# A nanobody against the strands and loops of Hsp20

A histidine, set beside a proline in a short loop, was the most distinctive residue of this site. It belonged to the target, heat shock protein Hsp20 from Cyclonatronum, and around it lay strands mixing charged and hydrophobic side chains. The binder was a 112-residue nanobody.

Target sequence: MSQFNISELENRLAELGRDVQKFAENIGLSTVSERETGFNPRLDVLKEPHVVTVLMDLPGMEKDDIHVGLSGNQLTISGKREIFYATEAETLKKERQTGAFTRAVSMSAHANAAGIKAVFRNGVLRVTIPIGPEVPNTDKIIIE

Starting nanobody: EVQLVESGGGLVQAGGSLRLSCVASGIDWDDFVMAWYRQPPGNERDWVATIYGGGARYADSVKGRFTVSRDNAKNTLYLQMNSLEPEDTATYYCWDHAFGIWGQGTLVTVSS

Co-folded model of the target and the binder:
Amino acid sequence: MSQFNISELENRLAELGRDVQKFAENIGLSTVSERETGFNPRLDVLKEPHVVTVLMDLPGMEKDDIHVGLSGNQLTISGKREIFYATEAETLKKERQTGAFTRAVSMSAHANAAGIKAVFRNGVLRVTIPIGPEVPNTDKIIIE
Amino acid sequence: EVQLVESGGGLVQAGGSLRLSCVASGIDWDDFVMAWYRQPPGNERDWVATIYGGGARYADSVKGRFTVSRDNAKNTLYLQMNSLEPEDTATYYCWDHAFGIWGQGTLVTVSS
């Protein structure tokens, strides 16, 4: 086996992460991080006019098993997926991930915490985060 | 269960006005982020306007001519379109960011 210098590999991975974050900031995306082994749900981060949307695939979960929080400009999504099999069943193949997860998404723009909405439907979590400047000056009529 | 239904489209002369409506069912709106998009014939869907609890934003092409508003008691989103131009011809869709759903669209045709 070629001897890999783990410190060099870690440094190169960190540099790649910074480059991706710089690119995302140029187009208004936030970086994402993984904190859990075993279950690592996939997500998309989309930027729309004045809105960031995060989509995460969490099939087989209920909304009460999912936790969403915002601290500063970091959105955190966490939960635990358990799968139950019949007591007499023998597992011949297991590819579905289970266990606890935590994913974090860093916002590169000013997130409006009061306007964040989360909806869980068809096994997909959708988090909508309004961003950017809000109310115009004297022509600020609150539209209801 | 959640549905959005647009209405109010039609044929109008250039310089005219139309008011589009989008009625939601299956939810109660409370400052959800909503938007209007439009799809000109043979083209991709373009952003028109977004409304949220603190205000509204508009595409440059419609600023000063279009106004988005809502009536939460009626679960209805509106788009007032004034000074219509032939380039405004499109199918107009409302979009609910929180539920990630589109309406079926309403056609607006602006004749010169």

Every structure and outcome we will discuss was predicted by a model, and however plausible, none was verified by experiment. Residues are numbered sequentially along each chain, without an antibody scheme. Each step mutated the best design so far, which we will call the template.

## CDR3 and the target's strands

After the mutation H to Y at position 97, in CDR3, the binder was predicted to hold the target more tightly than the starting design did. The model had been unable to place that design reliably. Now Y97 hydrogen-bonded to the target's E48 and H50 and lay against its E48, V51 and T128, while the backbone bonded to target R126. The longer, hydroxyl-tipped ring plausibly bridged polar and nonpolar surface. This variant became the template.

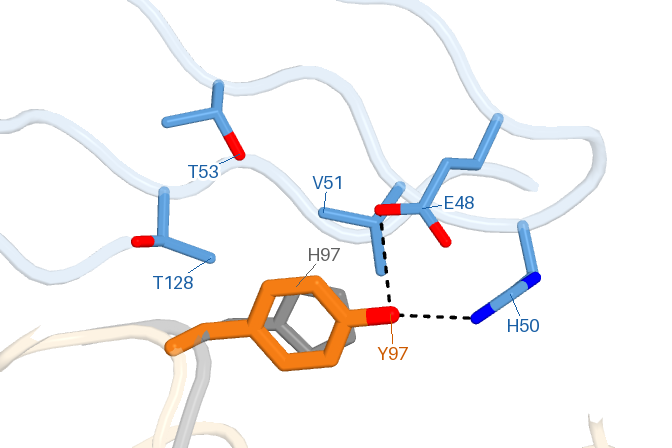
H to Y at position 97 near target E48, H50, V51 and T128, with the old side chain gray, the new one orange and target residues blue. Here and below, any dashes link polar atoms that lie close in one sampled model; the text counts only contacts that most of the models share.

For the variant with D to E at position 31 and F to T at position 99, we expected far weaker binding than the template's. In CDR1, D31 had only grazed target K117, whereas F99 in CDR3 had rested on target V119 and R121. The variant had no dependable pose. Losing the ring seemed the likelier cause, though this step could not separate the mutations. Both were dropped.

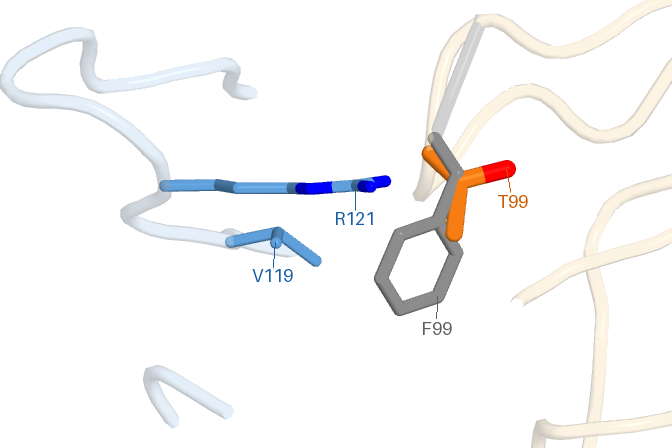
F to T at position 99, beside target V119 and R121.

The binder bearing Y to G at position 52 and A to L at position 98 engaged the target less tightly than the template, by prediction. Y52, in CDR2, had covered target N112, G115 and P130, and A98 had sat against target V119. Again the model settled on no pose. Glycine removed a broad surface and leucine may have crowded the strand, so either could have been responsible. Neither was kept.

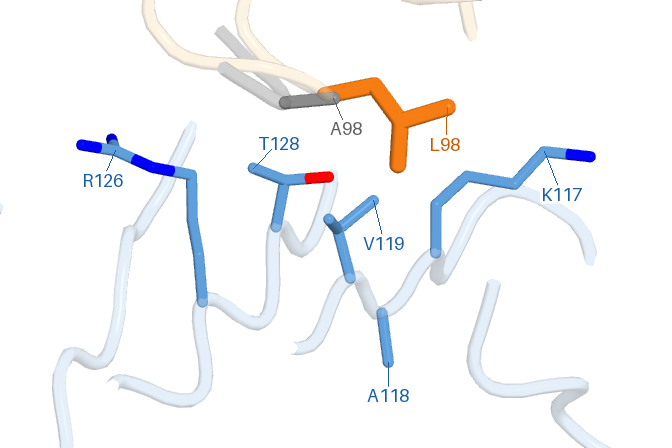
A to L at position 98, among target K117, V119, R126 and T128.

## Position 57 and the surrounding interface

Next came R to Y at position 57, in CDR2, and its predicted binding was stronger than the template's. The arginine had merely brushed target residues I131 to P133, while the tyrosine settled against target H50 and P133. Histidine and proline rings both make good partners for an aromatic face. Elsewhere, the binder's D30 gained a backbone hydrogen bond to target K117, and its W47 met target P49. Hydrogen bonds were lost from binder Y37 to target E48, and from binder W47 and T50 to target H50. Y57 joined the template.

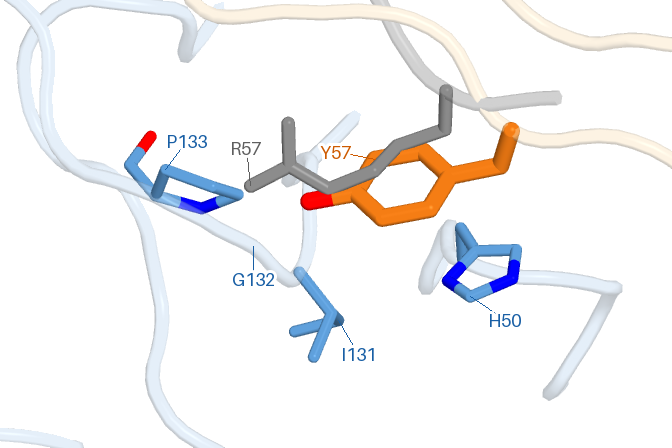
R to Y at position 57, near target H50, G132 and P133.

With F to V at position 32 and A to T at position 98, one would have expected binding about as tight as the template's. F32, in CDR1, had leaned on target K117 and E144, but valine hardly reached K117. Meanwhile, T98 made firm contact with that lysine, where alanine had only skimmed the strands. The binder's Y52 gained packing and a hydrogen bond at target G115, and its V33 left target T128. Gains and losses may have cancelled, and the template stood.

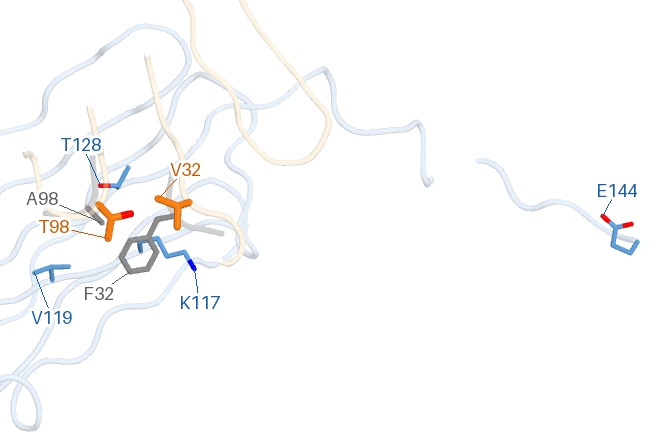
A to T at position 98 and F to V at position 32, around target K117, V119, T128 and E144.

Per the model, F to I at position 99 probably impaired recognition of the target. Phenylalanine had spanned target V119 and R121, and isoleucine retained only V119. Hydrophobicity alone was apparently insufficient, perhaps because a flat ring could also lie along the arginine. F99 stayed.

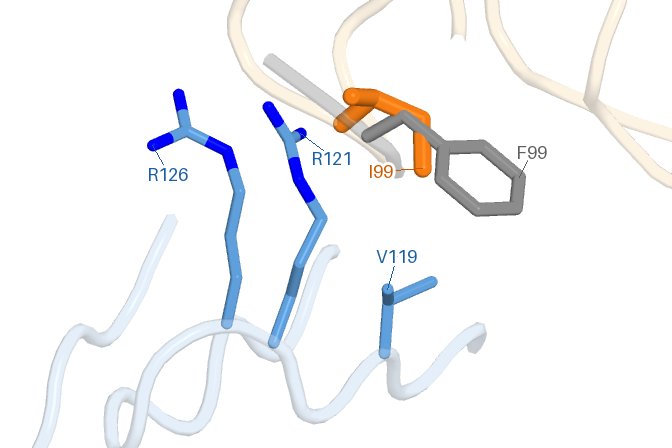
F to I at position 99, beside target V119, R121 and R126.

After Y to R at position 52 and G to A at position 100, the binder's predicted hold was far looser than the template's. Y52 had lain against target N112 and P130 and hydrogen-bonded to the backbone of target P133. G100, in CDR3, had been in marginal contact with target R126. No reliable pose survived. A flexible, charged side chain may have replaced the ring poorly, or alanine may have strained CDR3. Both were discarded.

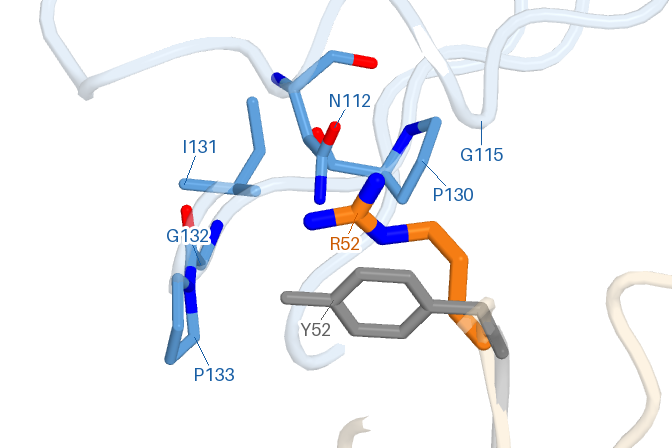
Y to R at position 52, with the variant laid onto the earlier design's pose, near target N112, G115, P130 and P133.

For Y to F at position 57, we expected binding on par with the template's. The ring stayed against target H50 and exchanged target P133 for G132, suggesting that the hydroxyl contributed little. The template kept its tyrosine.

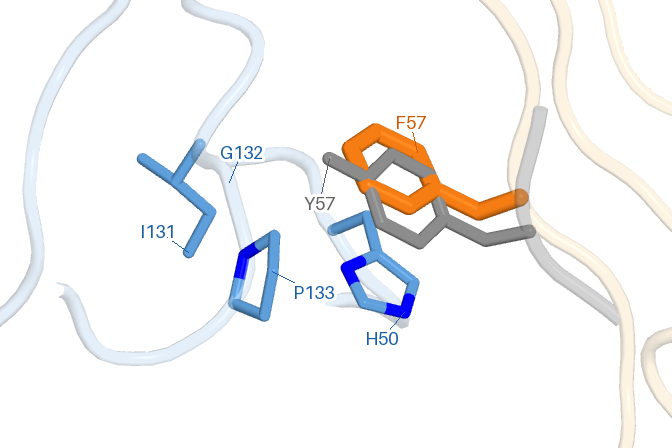
Y to F at position 57, near target H50, G132 and P133.

The binder bearing Y to V at position 57 was predicted to engage the target less tightly than the template. Valine still reached target H50 and P133, as tyrosine had, although the binder's Y52 lost target N112. The same partners thus did not guarantee the same result, and a small branched side chain probably covered them less fully than a ring. Valine was not retained.

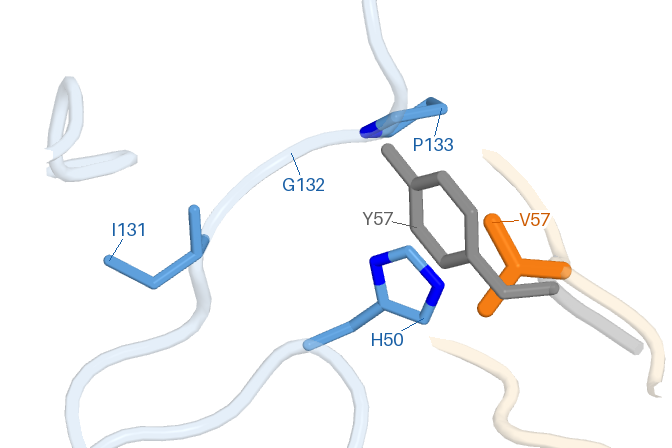
Y to V at position 57, near target H50, G132 and P133.

Then came G to P at position 53, in CDR2, with computed binding about equal to the template's. Neither residue touched the target consistently, and the backbone hydrogen bond from binder D30 to target K117 disappeared. The loop seemed to tolerate a rigid residue without profiting from it, so glycine remained.

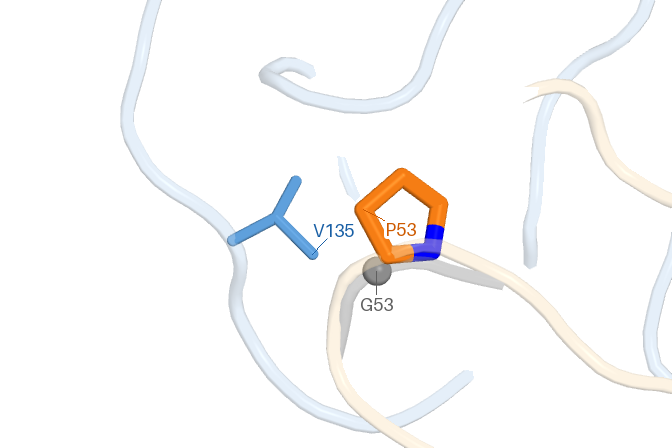
G to P at position 53, with target V135.

## The CDR loops around target K117 and P130

With D to L at position 30 and F to W at position 99, one would have expected the binder to hold about as tightly as the template. In CDR1, the backbone bond to target K117 gave way to a glancing contact. Tryptophan covered target V119 and R121 as phenylalanine had, consistent with a preference for a ring there. Binder Y52 picked up target G115, while binder V33 lost target T128. Neither mutation was carried forward.

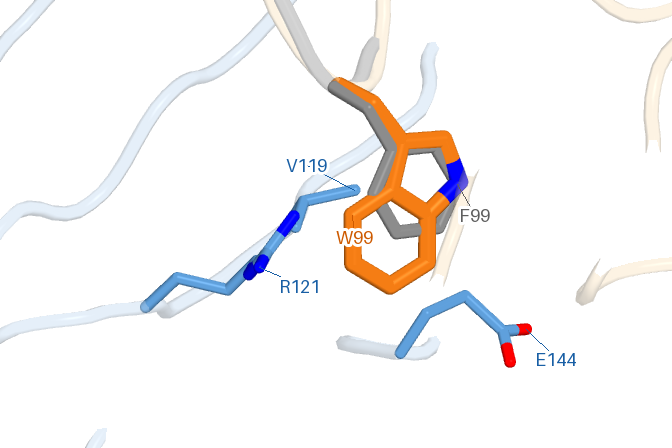
F to W at position 99, beside target V119 and R121.

Per the model, A to V at position 98 probably enhanced recognition of the target. Alanine had lightly touched target K117, V119, R126 and T128, whereas valine pressed against K117, plausibly along its hydrocarbon stem. The gain came despite losing the contacts of binder D30 with target K117 and binder V33 with target T128. Threonine had also reached the lysine, but its polarity or its companion mutation may have masked any benefit. V98 entered the template.

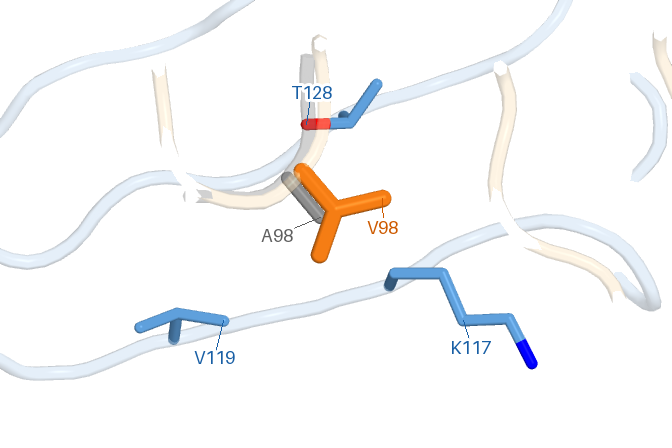
A to V at position 98, among target K117, V119 and T128.

After Y to W at position 52 and G to N at position 55, the binder was predicted to hold on more tightly than the template. Tyrosine had contacted target N112, G115, P130 and V135, with a hydrogen bond to the G115 backbone. Tryptophan kept just N112 and P130. Position 55, also in CDR2, had no lasting contact before or after, and binder T50 gained a hydrogen bond to the backbone of target P49. These contacts did not clearly explain the gain, and neither mutation could be credited alone. Both passed into the template.

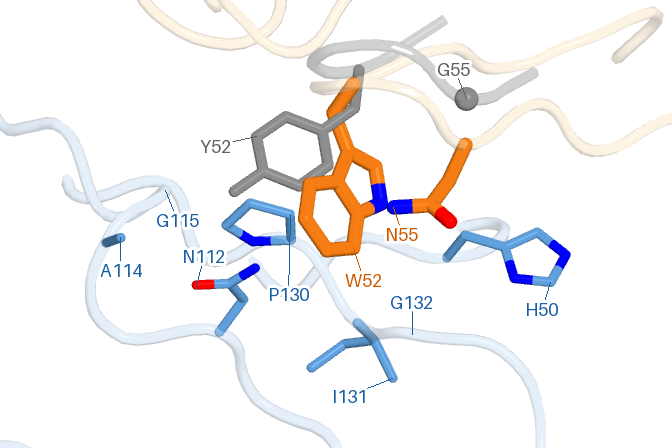
Y to W at position 52 and G to N at position 55, near target N112, G115 and P130.

For F to R at position 32 and Y to N at position 57, we expected weaker binding than the template's. Arginine gave up the contact F32 had made with target K117, possibly through charge repulsion. Asparagine kept target H50 but lost the tyrosine's contacts with target G132 and P133, and the bond from binder T50 to target P49 vanished. This fitted a preference for a ring at 57, without isolating it. The template was unchanged.

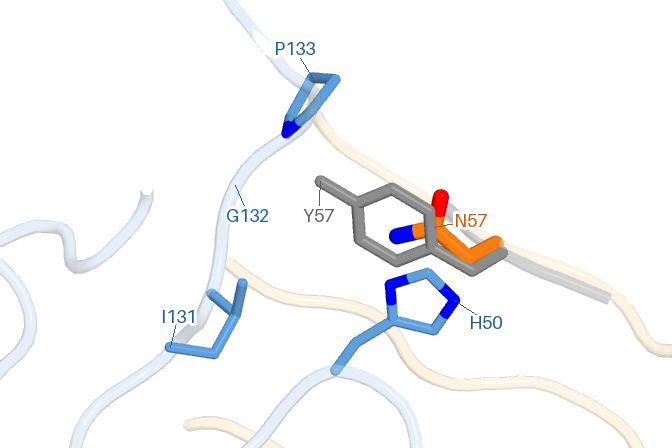
Y to N at position 57, near target H50, G132 and P133.

The binder bearing F to H at position 32 and Y to I at position 97 engaged the target more tightly than the template, according to the prediction. Histidine relinquished target K117. Isoleucine preserved the tyrosine's packing with target V51 and T128 and its backbone bond to target R126, but left target E48. That glutamate now accepted hydrogen bonds from binder Y37 and W95, and W95 also lay against it. Binder T50 lost its bond to target P49, and binder F99 its packing with target R121. The smaller residue at 97 may have opened access to E48, though the mutations were not tested separately. Both were kept.

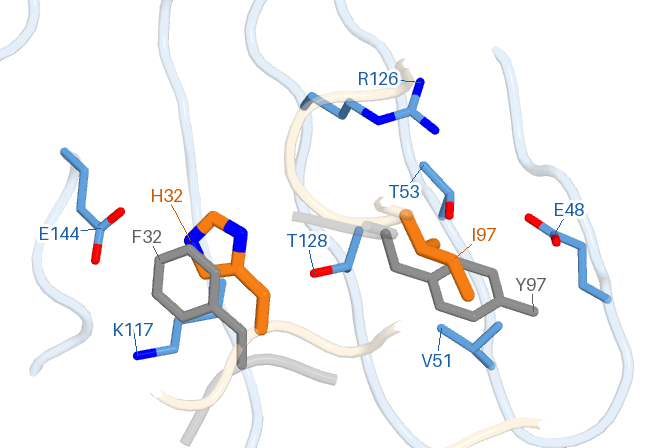
Y to I at position 97 and F to H at position 32, around target E48, V51, K117 and T128.

## The whole interface

That variant was the best overall, carrying H32, W52, N55, Y57, I97 and V98. Its predicted binding was far stronger than the starting design's, although the modelled interface was only moderately confident.

Final nanobody: EVQLVESGGGLVQAGGSLRLSCVASGIDWDDHVMAWYRQPPGNERDWVATIWGGNAYYADSVKGRFTVSRDNAKNTLYLQMNSLEPEDTATYYCWDIVFGIWGQGTLVTVSS

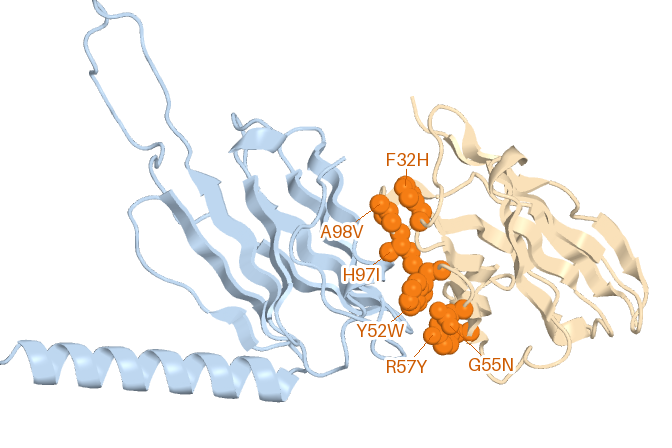
The final complex, with the target pale blue, the binder pale orange and side chains that differ from the start as orange spheres.

So what did this target want? The predictions favored a hydrophobic CDR3 laid along its strands. Binder I97 covered target V51 and T128, a compact V98 met target K117 and T128, and an aromatic residue at 99 covered target V119. Backbone hydrogen bonds from binder positions 97 and 99 reached target R126 and R121, while binder Y37 and W95 supplied donors for target E48.

Over the target's loops, the predictions favored rings: tryptophan or tyrosine at binder position 52 against target N112, G115 and P130, and tyrosine or phenylalanine at 57 against target H50. Binder V33 backed these up at target V51 and P130, and binder W47 at target P49 and H50. The main thing to avoid was giving up a ring at 52, 57 or 99. Every such variant had weaker predicted binding, although only those at 57 and 99 included single mutations that isolated the effect.